The target was the chaperone protein HscB from Candidatus Enterovibrio escacola.

Target sequence: MISLKGLELCDEQQMMTDHEFLLQQMELRKELEEIAESDEPNLLLFDFEKKTNSIHKELLSELADAFDDACYVAAATLVSKLKFLVKLKQEIERIEDRLLD

Starting nanobody, numbered sequentially along the chain: EVQLVESGGGLVQPGGSLRLSCAASGRTSSIDVVGWFRQAPGQEREFVALILWATGSTDYSDSAKGRFTISRDNAKNTVYLQMNSLKPEDTGVYFCAALSSGPDPELYWGQGTQVTVSS

This is the structural model for those sequences.
Amino acid sequence: MISLKGLELCDEQQMMTDHEFLLQQMELRKELEEIAESDEPNLLLFDFEKKTNSIHKELLSELADAFDDACYVAAATLVSKLKFLVKLKQEIERIEDRLLD
Amino acid sequence: EVQLVESGGGLVQPGGSLRLSCAASGRTSSIDVVGWFRQAPGQEREFVALILWATGSTDYSDSAKGRFTISRDNAKNTVYLQMNSLKPEDTGVYFCAALSSGPDPELYWGQGTQVTVSS
């Protein structure tokens, strides 16, 4: 018999909701567009990249925890969320390349 | 690619109502969320409301709660923003935005529609 306690712990895991995560991603991309149009894009990009890397590291840590707890549905969700961070880092690189030109 | 076209803006008196539309076309099956943002002159774009594409679940900014309703017509790939009890501070250009995941997540913007609340 599968433990109901184990299932409840996975369901009660304090993950950012889909609404919160997707809004965060929309706001980050909006911010990146504003940085690219700003007076000091290189300086602002440096700080923005640090923020992006911090979010990425947080997601990786949550993924590791989900695997350690055998919460595989949560892990699949986190893998899906990591795709957004990979793409955002690619966009940062694209903007950096344009600024050097 | 996703294209977004807003419509429904206009001039309205305080207390009035408007319904904005955001028609999506292109690779709409990859959309995760559509949201409305607004921008007053000299201000940054600010979040108003969002709707998750697959579930229809919604969320709102504090200023929109209780007055605005975001909804979706699945058959038309169109998202609506019903705005009631409009105030002068709601004046601005309203943009819809779509975050699409596909293999590479990307944010798309419409051109915006002007909303003016004035007596």
């Amino acid at each position: 018999m599968i433990s109901l306690k184990g299932l409840e712990l996975c369901d009660e895991q304090q993950m950012m909701t889909d609404h919160e995560f997707l809004l965060q991603q929309m706001e980050l991309r909006k911010e990146l567009e504003e940085i690219a149009e700003s007076d000091e894009p290189n300086l602002l990009l440096f700080d923005f990249e640090k923020k992006t890397n911090s979010i990425h590291k947080e997601l990786l840590s949550e993924l590791a925890d989900a695997f350690d707890d055998a919460c595989y549905v949560a892990a699949a969700t986190l893998v899906s969320k990591l795709k957004f961070l990979v793409k955002l880092k690619q966009e940062i690189e694209r903007i950096e390349d344009r600024l050097l030109d | 690619e996703v294209q977004l076209v807003e419509s429904g803006g206009g001039l309205v008196q305080p207390g009035g109502s408007l319904r904005l539309s955001c028609a999506a076309s292109g690779r709409t099956s990859s959309i995760d969320v559509v949201g409305w943002f607004r921008q007053a002159p000299g201000q940054e774009r600010e979040f108003v409301a969002l709707i998750l594409w697959a579930t229809g679940s919604t969320d709102y900014s504090d200023s929109a709660k209780g007055r605005f309703t975001i909804s979706r017509d699945n058959a038309k790939n169109t998202v609506y923003l019903q705005m009631n009890s409009l105030k002068p501070e709601d004046t601005g250009v309203y943009f819809c935005a779509a975050l699409s995941s596909g293999p590479d997540p990307e944010l798309y913007w419409g051109q915006g529609t002007q909303v003016t609340v004035s007596s």

All structures and changes in binding described here were computed, and none was measured.

With Asp32Leu + Leu52Gly + Thr58Ser + Glu106Thr in place, predicted binding was far weaker than for the starting design, which remained the incumbent. Originally, the binder's Asp32 lay against target Leu22, its Leu52 rested on target His19, its Thr58 grazed that histidine, and its Glu106 sat near the like-charged target Glu91. The mutant had no reliable pose, and no single edit could be blamed.

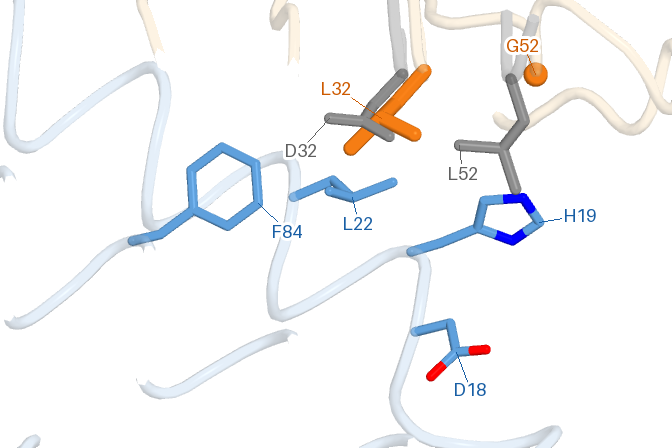
Asp32Leu and Leu52Gly near target Asp18, His19, Leu22 and Phe84, with old side chains gray, new ones orange and target residues blue. Only one of the repeated predictions is pictured each time, with dashes for its possible hydrogen bonds; the text counts only contacts that most of the models share.

For the binder carrying Asp104Gln, the modelled association was strongly disfavored relative to the incumbent. Asp104, in CDR3, had lain against target Lys87, and with glutamine the complex could not be placed with confidence. Losing a negative charge beside the lysine was a plausible cause.

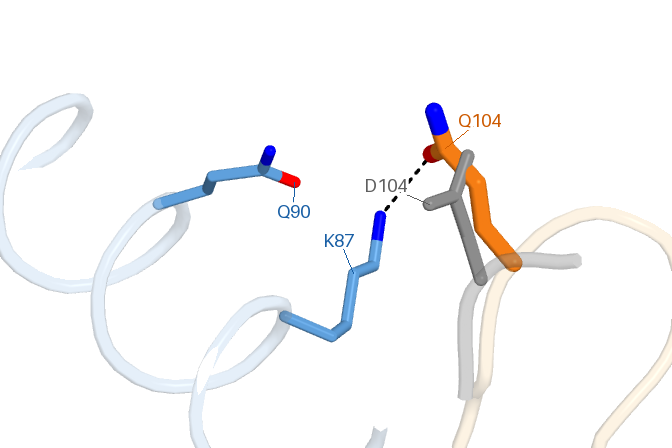
Asp104Gln with target Lys87 and Gln90.

Asp32Leu on its own brought a predicted gain of affinity and became the incumbent. This CDR1 position traded contact with target Leu22 for contact with target Phe84, a nonpolar neighborhood that probably suited leucine better than a carboxylate. Meanwhile the binder's Leu99 and Ser101 left Phe84, and its Glu106 no longer sat near target Glu91.

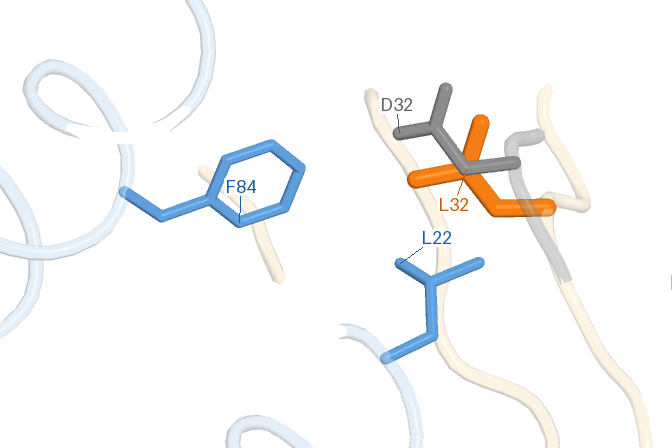
Asp32Leu with target Leu22 and Phe84.

Under Gly102Asp, computed affinity held roughly steady, and the edit was not kept. Neither residue at this CDR3 position touched the target consistently, which may explain the indifference. Elsewhere in the binder, Leu32 gained contact with target Leu22 and Ser57 stopped packing against target His19.

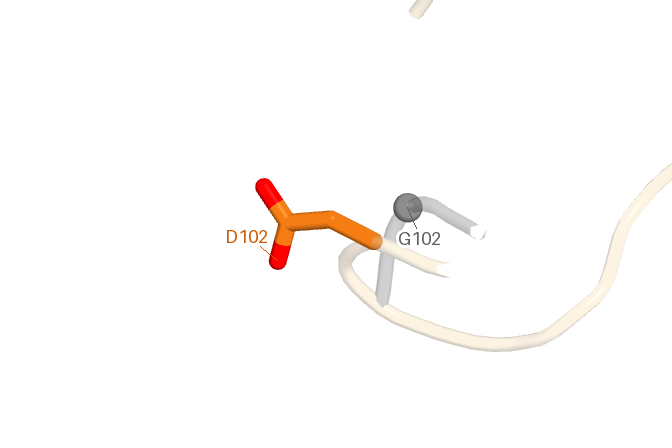
Gly102Asp, with no target residue close enough to be drawn.

The binder with Leu52Asn was expected to bind less avidly than the incumbent. Leucine in CDR2 had rested on target His19, whereas asparagine only brushed target Asp18 and Leu22. The polar amide, though similar in size, apparently could not replace a hydrocarbon surface against the histidine ring.

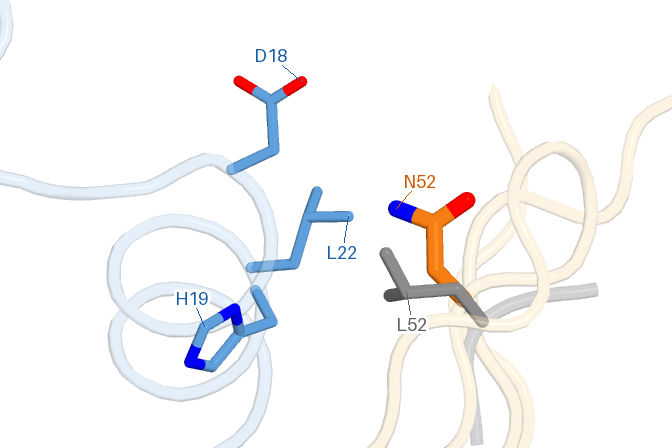
Leu52Asn with target Asp18, His19 and Leu22.

With Leu99Lys in place, modelled binding was much weaker than for the incumbent. The CDR3 leucine had been in contact with target Met26, and the mutant yielded no dependable pose. Lysine would probably have had to shed water from its charged tip to occupy this nonpolar site.

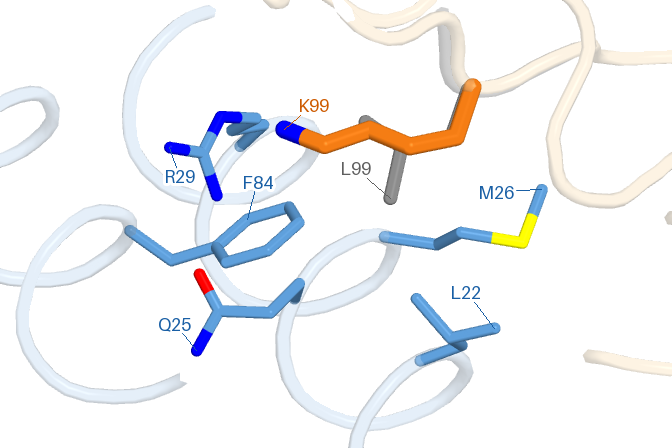
Leu99Lys laid onto the earlier design's pose, with target Leu22, Gln25, Met26, Arg29 and Phe84.

For the mutant carrying Thr58Ser + Ser100Ala + Ser101Val + Glu106Thr, the predicted association was favored over the incumbent, and all four edits were carried forward. Val101 in CDR3 settled against target Phe84, where serine had made no steady contact. Binder position 58 still only skimmed target His19, and positions 100 and 106 had no lasting contact before or after. The binder's Ser57 exchanged packing on His19 for a hydrogen bond to it, and its Pro105 gained contact with target Arg29. Added nonpolar contact at Phe84 was an appealing explanation, but no mutant isolated it.

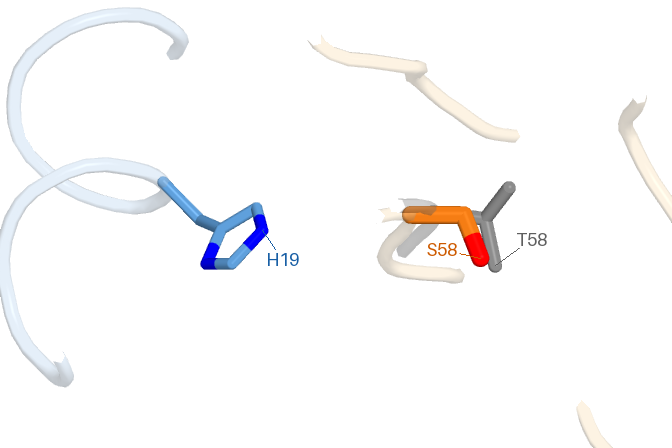
Thr58Ser with target His19.

Ser57Thr gave a computed gain of affinity and became the new incumbent. The CDR2 serine had hydrogen-bonded to target His19, while threonine made only glancing contact. The binder's Leu32 picked up target Leu22, but its Leu50 lost contact with His19 and its Asp104 lost a salt bridge to target Arg94. These changes did not readily explain the improvement.

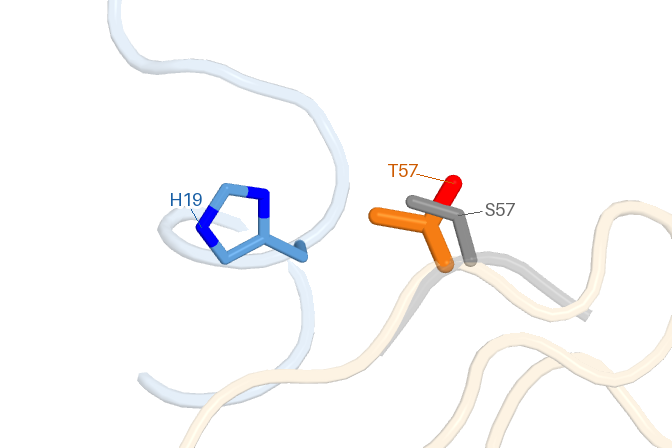
Ser57Thr with target His19.

Under Val33Gln, predicted affinity fell steeply. The CDR1 valine had nestled against target Leu22 and Met26, and no trustworthy pose emerged with glutamine. A longer, polar side chain was probably a poor match for those two hydrophobic neighbors.

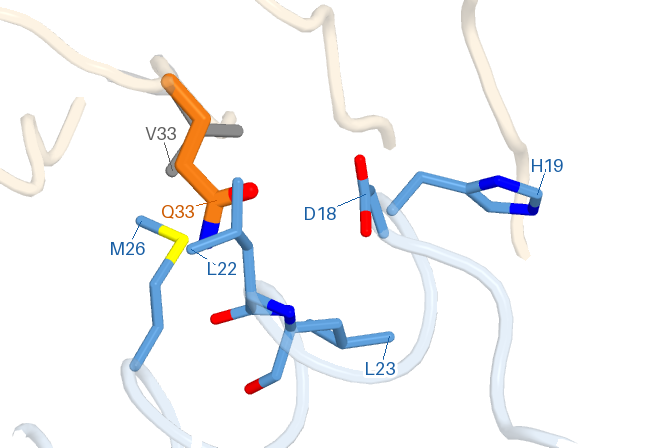
Val33Gln laid onto the earlier design's pose, with target Asp18, His19, Leu22, Leu23 and Met26.

The binder with Leu52Ser was expected to bind far less avidly than the incumbent. Leucine had covered target His19, and the serine mutant could not be positioned reliably. Together with the asparagine result, this suggested a need for nonpolar bulk here. It also made Leu52Gly the likeliest, though unproven, culprit in the first mutant, whose other edits were by now all in the incumbent.

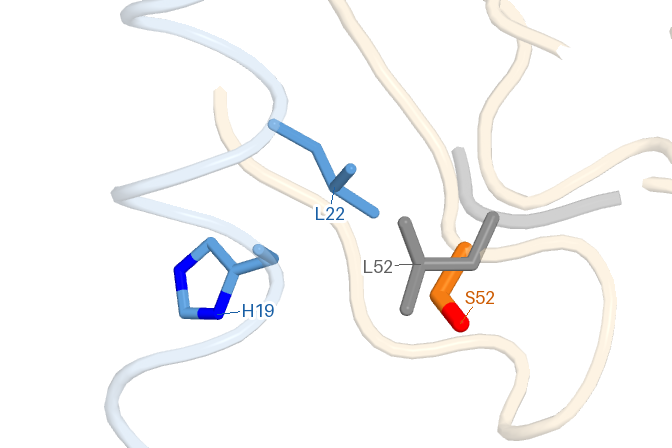
Leu52Ser with target His19 and Leu22.

With Leu50Arg in place, computed binding was far weaker than for the incumbent. This CDR2 leucine had met target Leu23 in a purely hydrocarbon contact, and the mutant had no well-defined pose. Arginine was presumably too long and too highly charged to take its place.

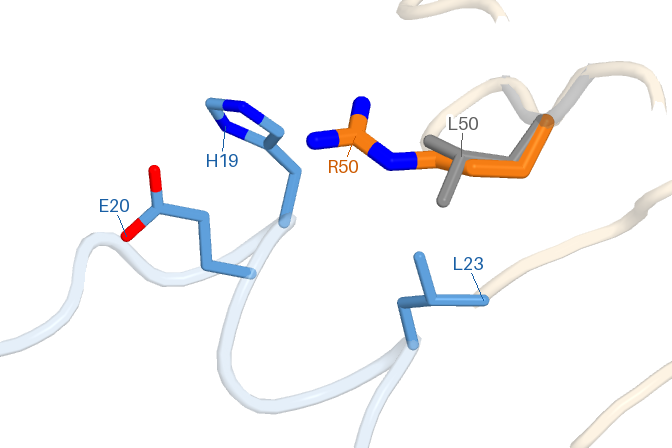
Leu50Arg laid onto the earlier design's pose, with target His19, Glu20 and Leu23.

For the binder carrying Val33Phe, the predicted association was heavily disfavored relative to the incumbent. No credible pose replaced the one in which valine touched target Leu22 and Met26. Since a nonpolar ring fared poorly, as glutamine had, hydrophobicity alone seemed insufficient. Both replacements were larger than valine, which pointed to limited room.

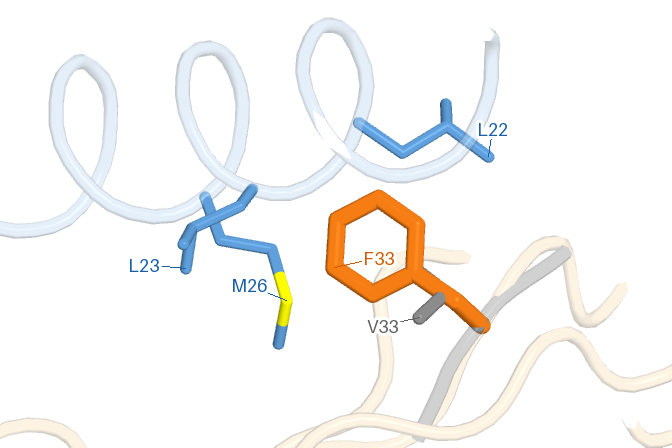
Val33Phe laid onto the earlier design's pose, with target Leu22, Leu23 and Met26.

Leu107Pro produced a large modelled loss of affinity. The CDR3 leucine had spanned target Met26, Arg29 and Lys30, and with proline the binding mode was uncertain. Proline has less reach and restricts the backbone, so it may have both removed packing and distorted the loop.

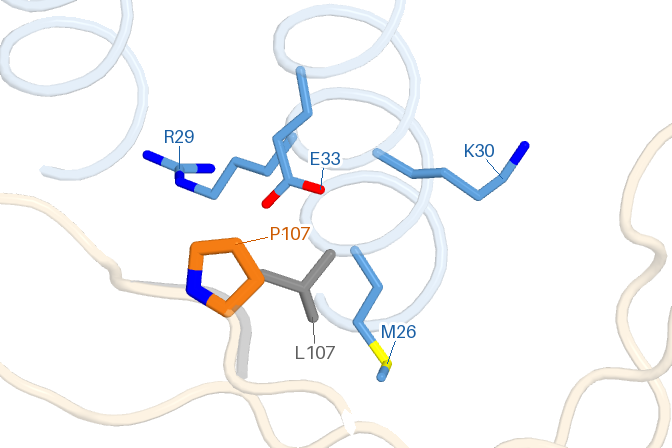
Leu107Pro laid onto the earlier design's pose, with target Met26, Arg29, Lys30 and Glu33.

Under Leu32Ile, predicted affinity stayed about level, and the incumbent retained leucine. Leucine had touched both target Leu22 and Phe84, while isoleucine kept only Phe84. Nonpolar contact with the aromatic ring appeared to matter more than the exact branching of the side chain.

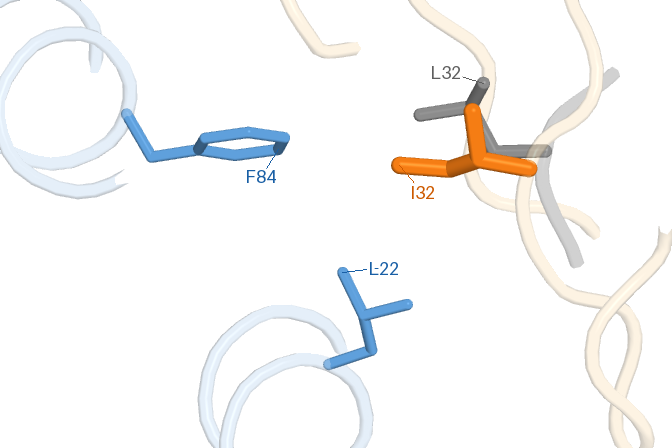
Leu32Ile with target Leu22 and Phe84.

The binder with Pro105Asn was expected to bind much less avidly than the incumbent. The CDR3 proline had lain against target Arg29, Phe84 and Lys87. Asparagine stayed against Lys87 and formed a backbone hydrogen bond to Arg29, but no longer reached Phe84. The binder's neighboring Asp104 also lost both its packing and its salt bridge with Lys87. The proline ring probably supplied nonpolar surface and held the loop in shape, roles for which a new hydrogen bond did not compensate.

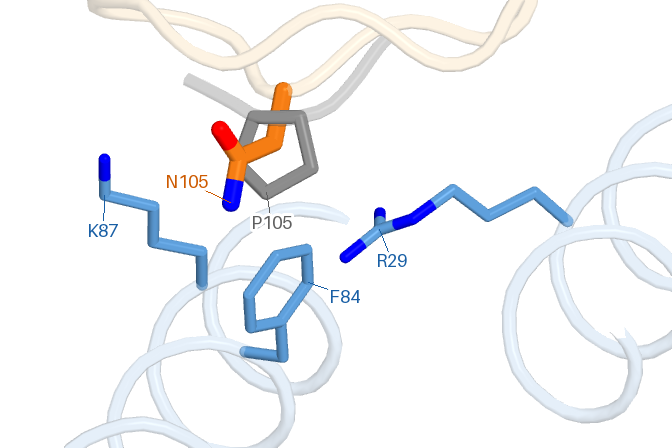
Pro105Asn with target Arg29, Phe84 and Lys87.

With Gly35Asn in place, predicted binding was far weaker than for the incumbent. The CDR1 glycine had only just touched target Met26, and the mutant gave no convincing pose. Glycine's value may have lain in the space it left for the methionine, which an added side chain would crowd.

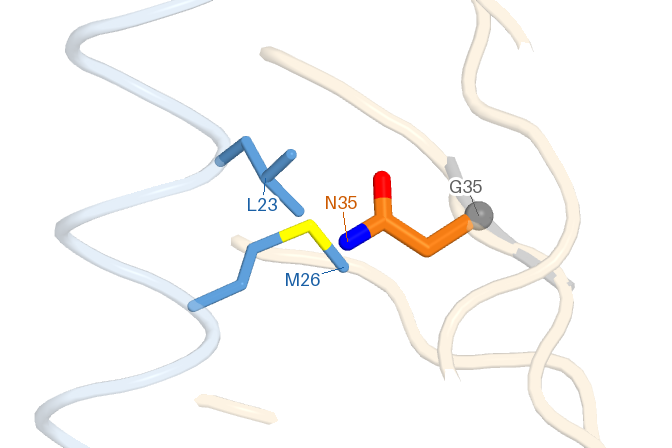
Gly35Asn laid onto the earlier design's pose, with target Leu23 and Met26.

The best design overall carried Asp32Leu + Ser57Thr + Thr58Ser + Ser100Ala + Ser101Val + Glu106Thr. It had a confidently modelled interface and was predicted to bind far better than the starting nanobody.

Final sequence: EVQLVESGGGLVQPGGSLRLSCAASGRTSSILVVGWFRQAPGQEREFVALILWATGTSDYSDSAKGRFTISRDNAKNTVYLQMNSLKPEDTGVYFCAALAVGPDPTLYWGQGTQVTVSS

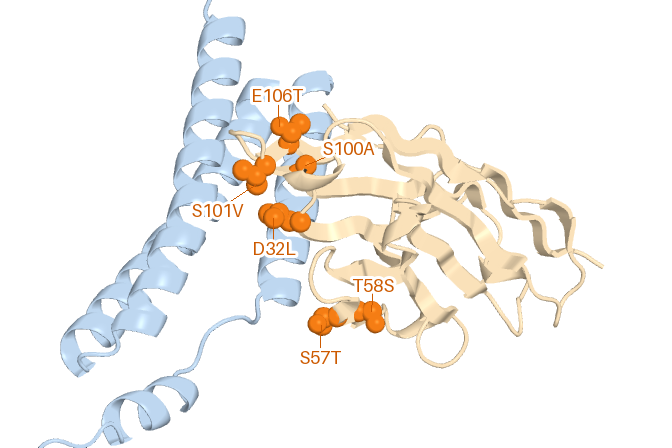
The whole final complex, with the target pale blue, the binder pale orange and side chains that differ from the start shown as orange spheres.

The predictions favored a binder that covered the target's helical surface with closely fitting nonpolar side chains. Around target Leu22, Leu23 and Met26, that meant a compact valine at binder position 33, leucines at 50, 99 and 107, and the open space of Gly35. Target His19 was best served by the binder's Leu52, with its Asp59 supplying a hydrogen bond, and threonine was preferred to serine at nearby position 57. Target Phe84 favored leucine or isoleucine at binder position 32 and proline at 105, and was also met by Val101.

Among the target's charged residues, Lys87 favored an acidic partner at binder position 104. The binder's framework residues Phe37, Phe47 and Trp109 completed the interface, lying against target Met26, Leu23 and Lys30 respectively, with Trp109 also hydrogen-bonded to target Glu33, although none of the three was varied.

The predictions argued against charged side chains at binder positions 32, 50 and 99, small or polar ones at 52, and extra bulk at 33 or 35. They also disfavored neutralizing Asp104, removing the proline at 105 or introducing one at 107.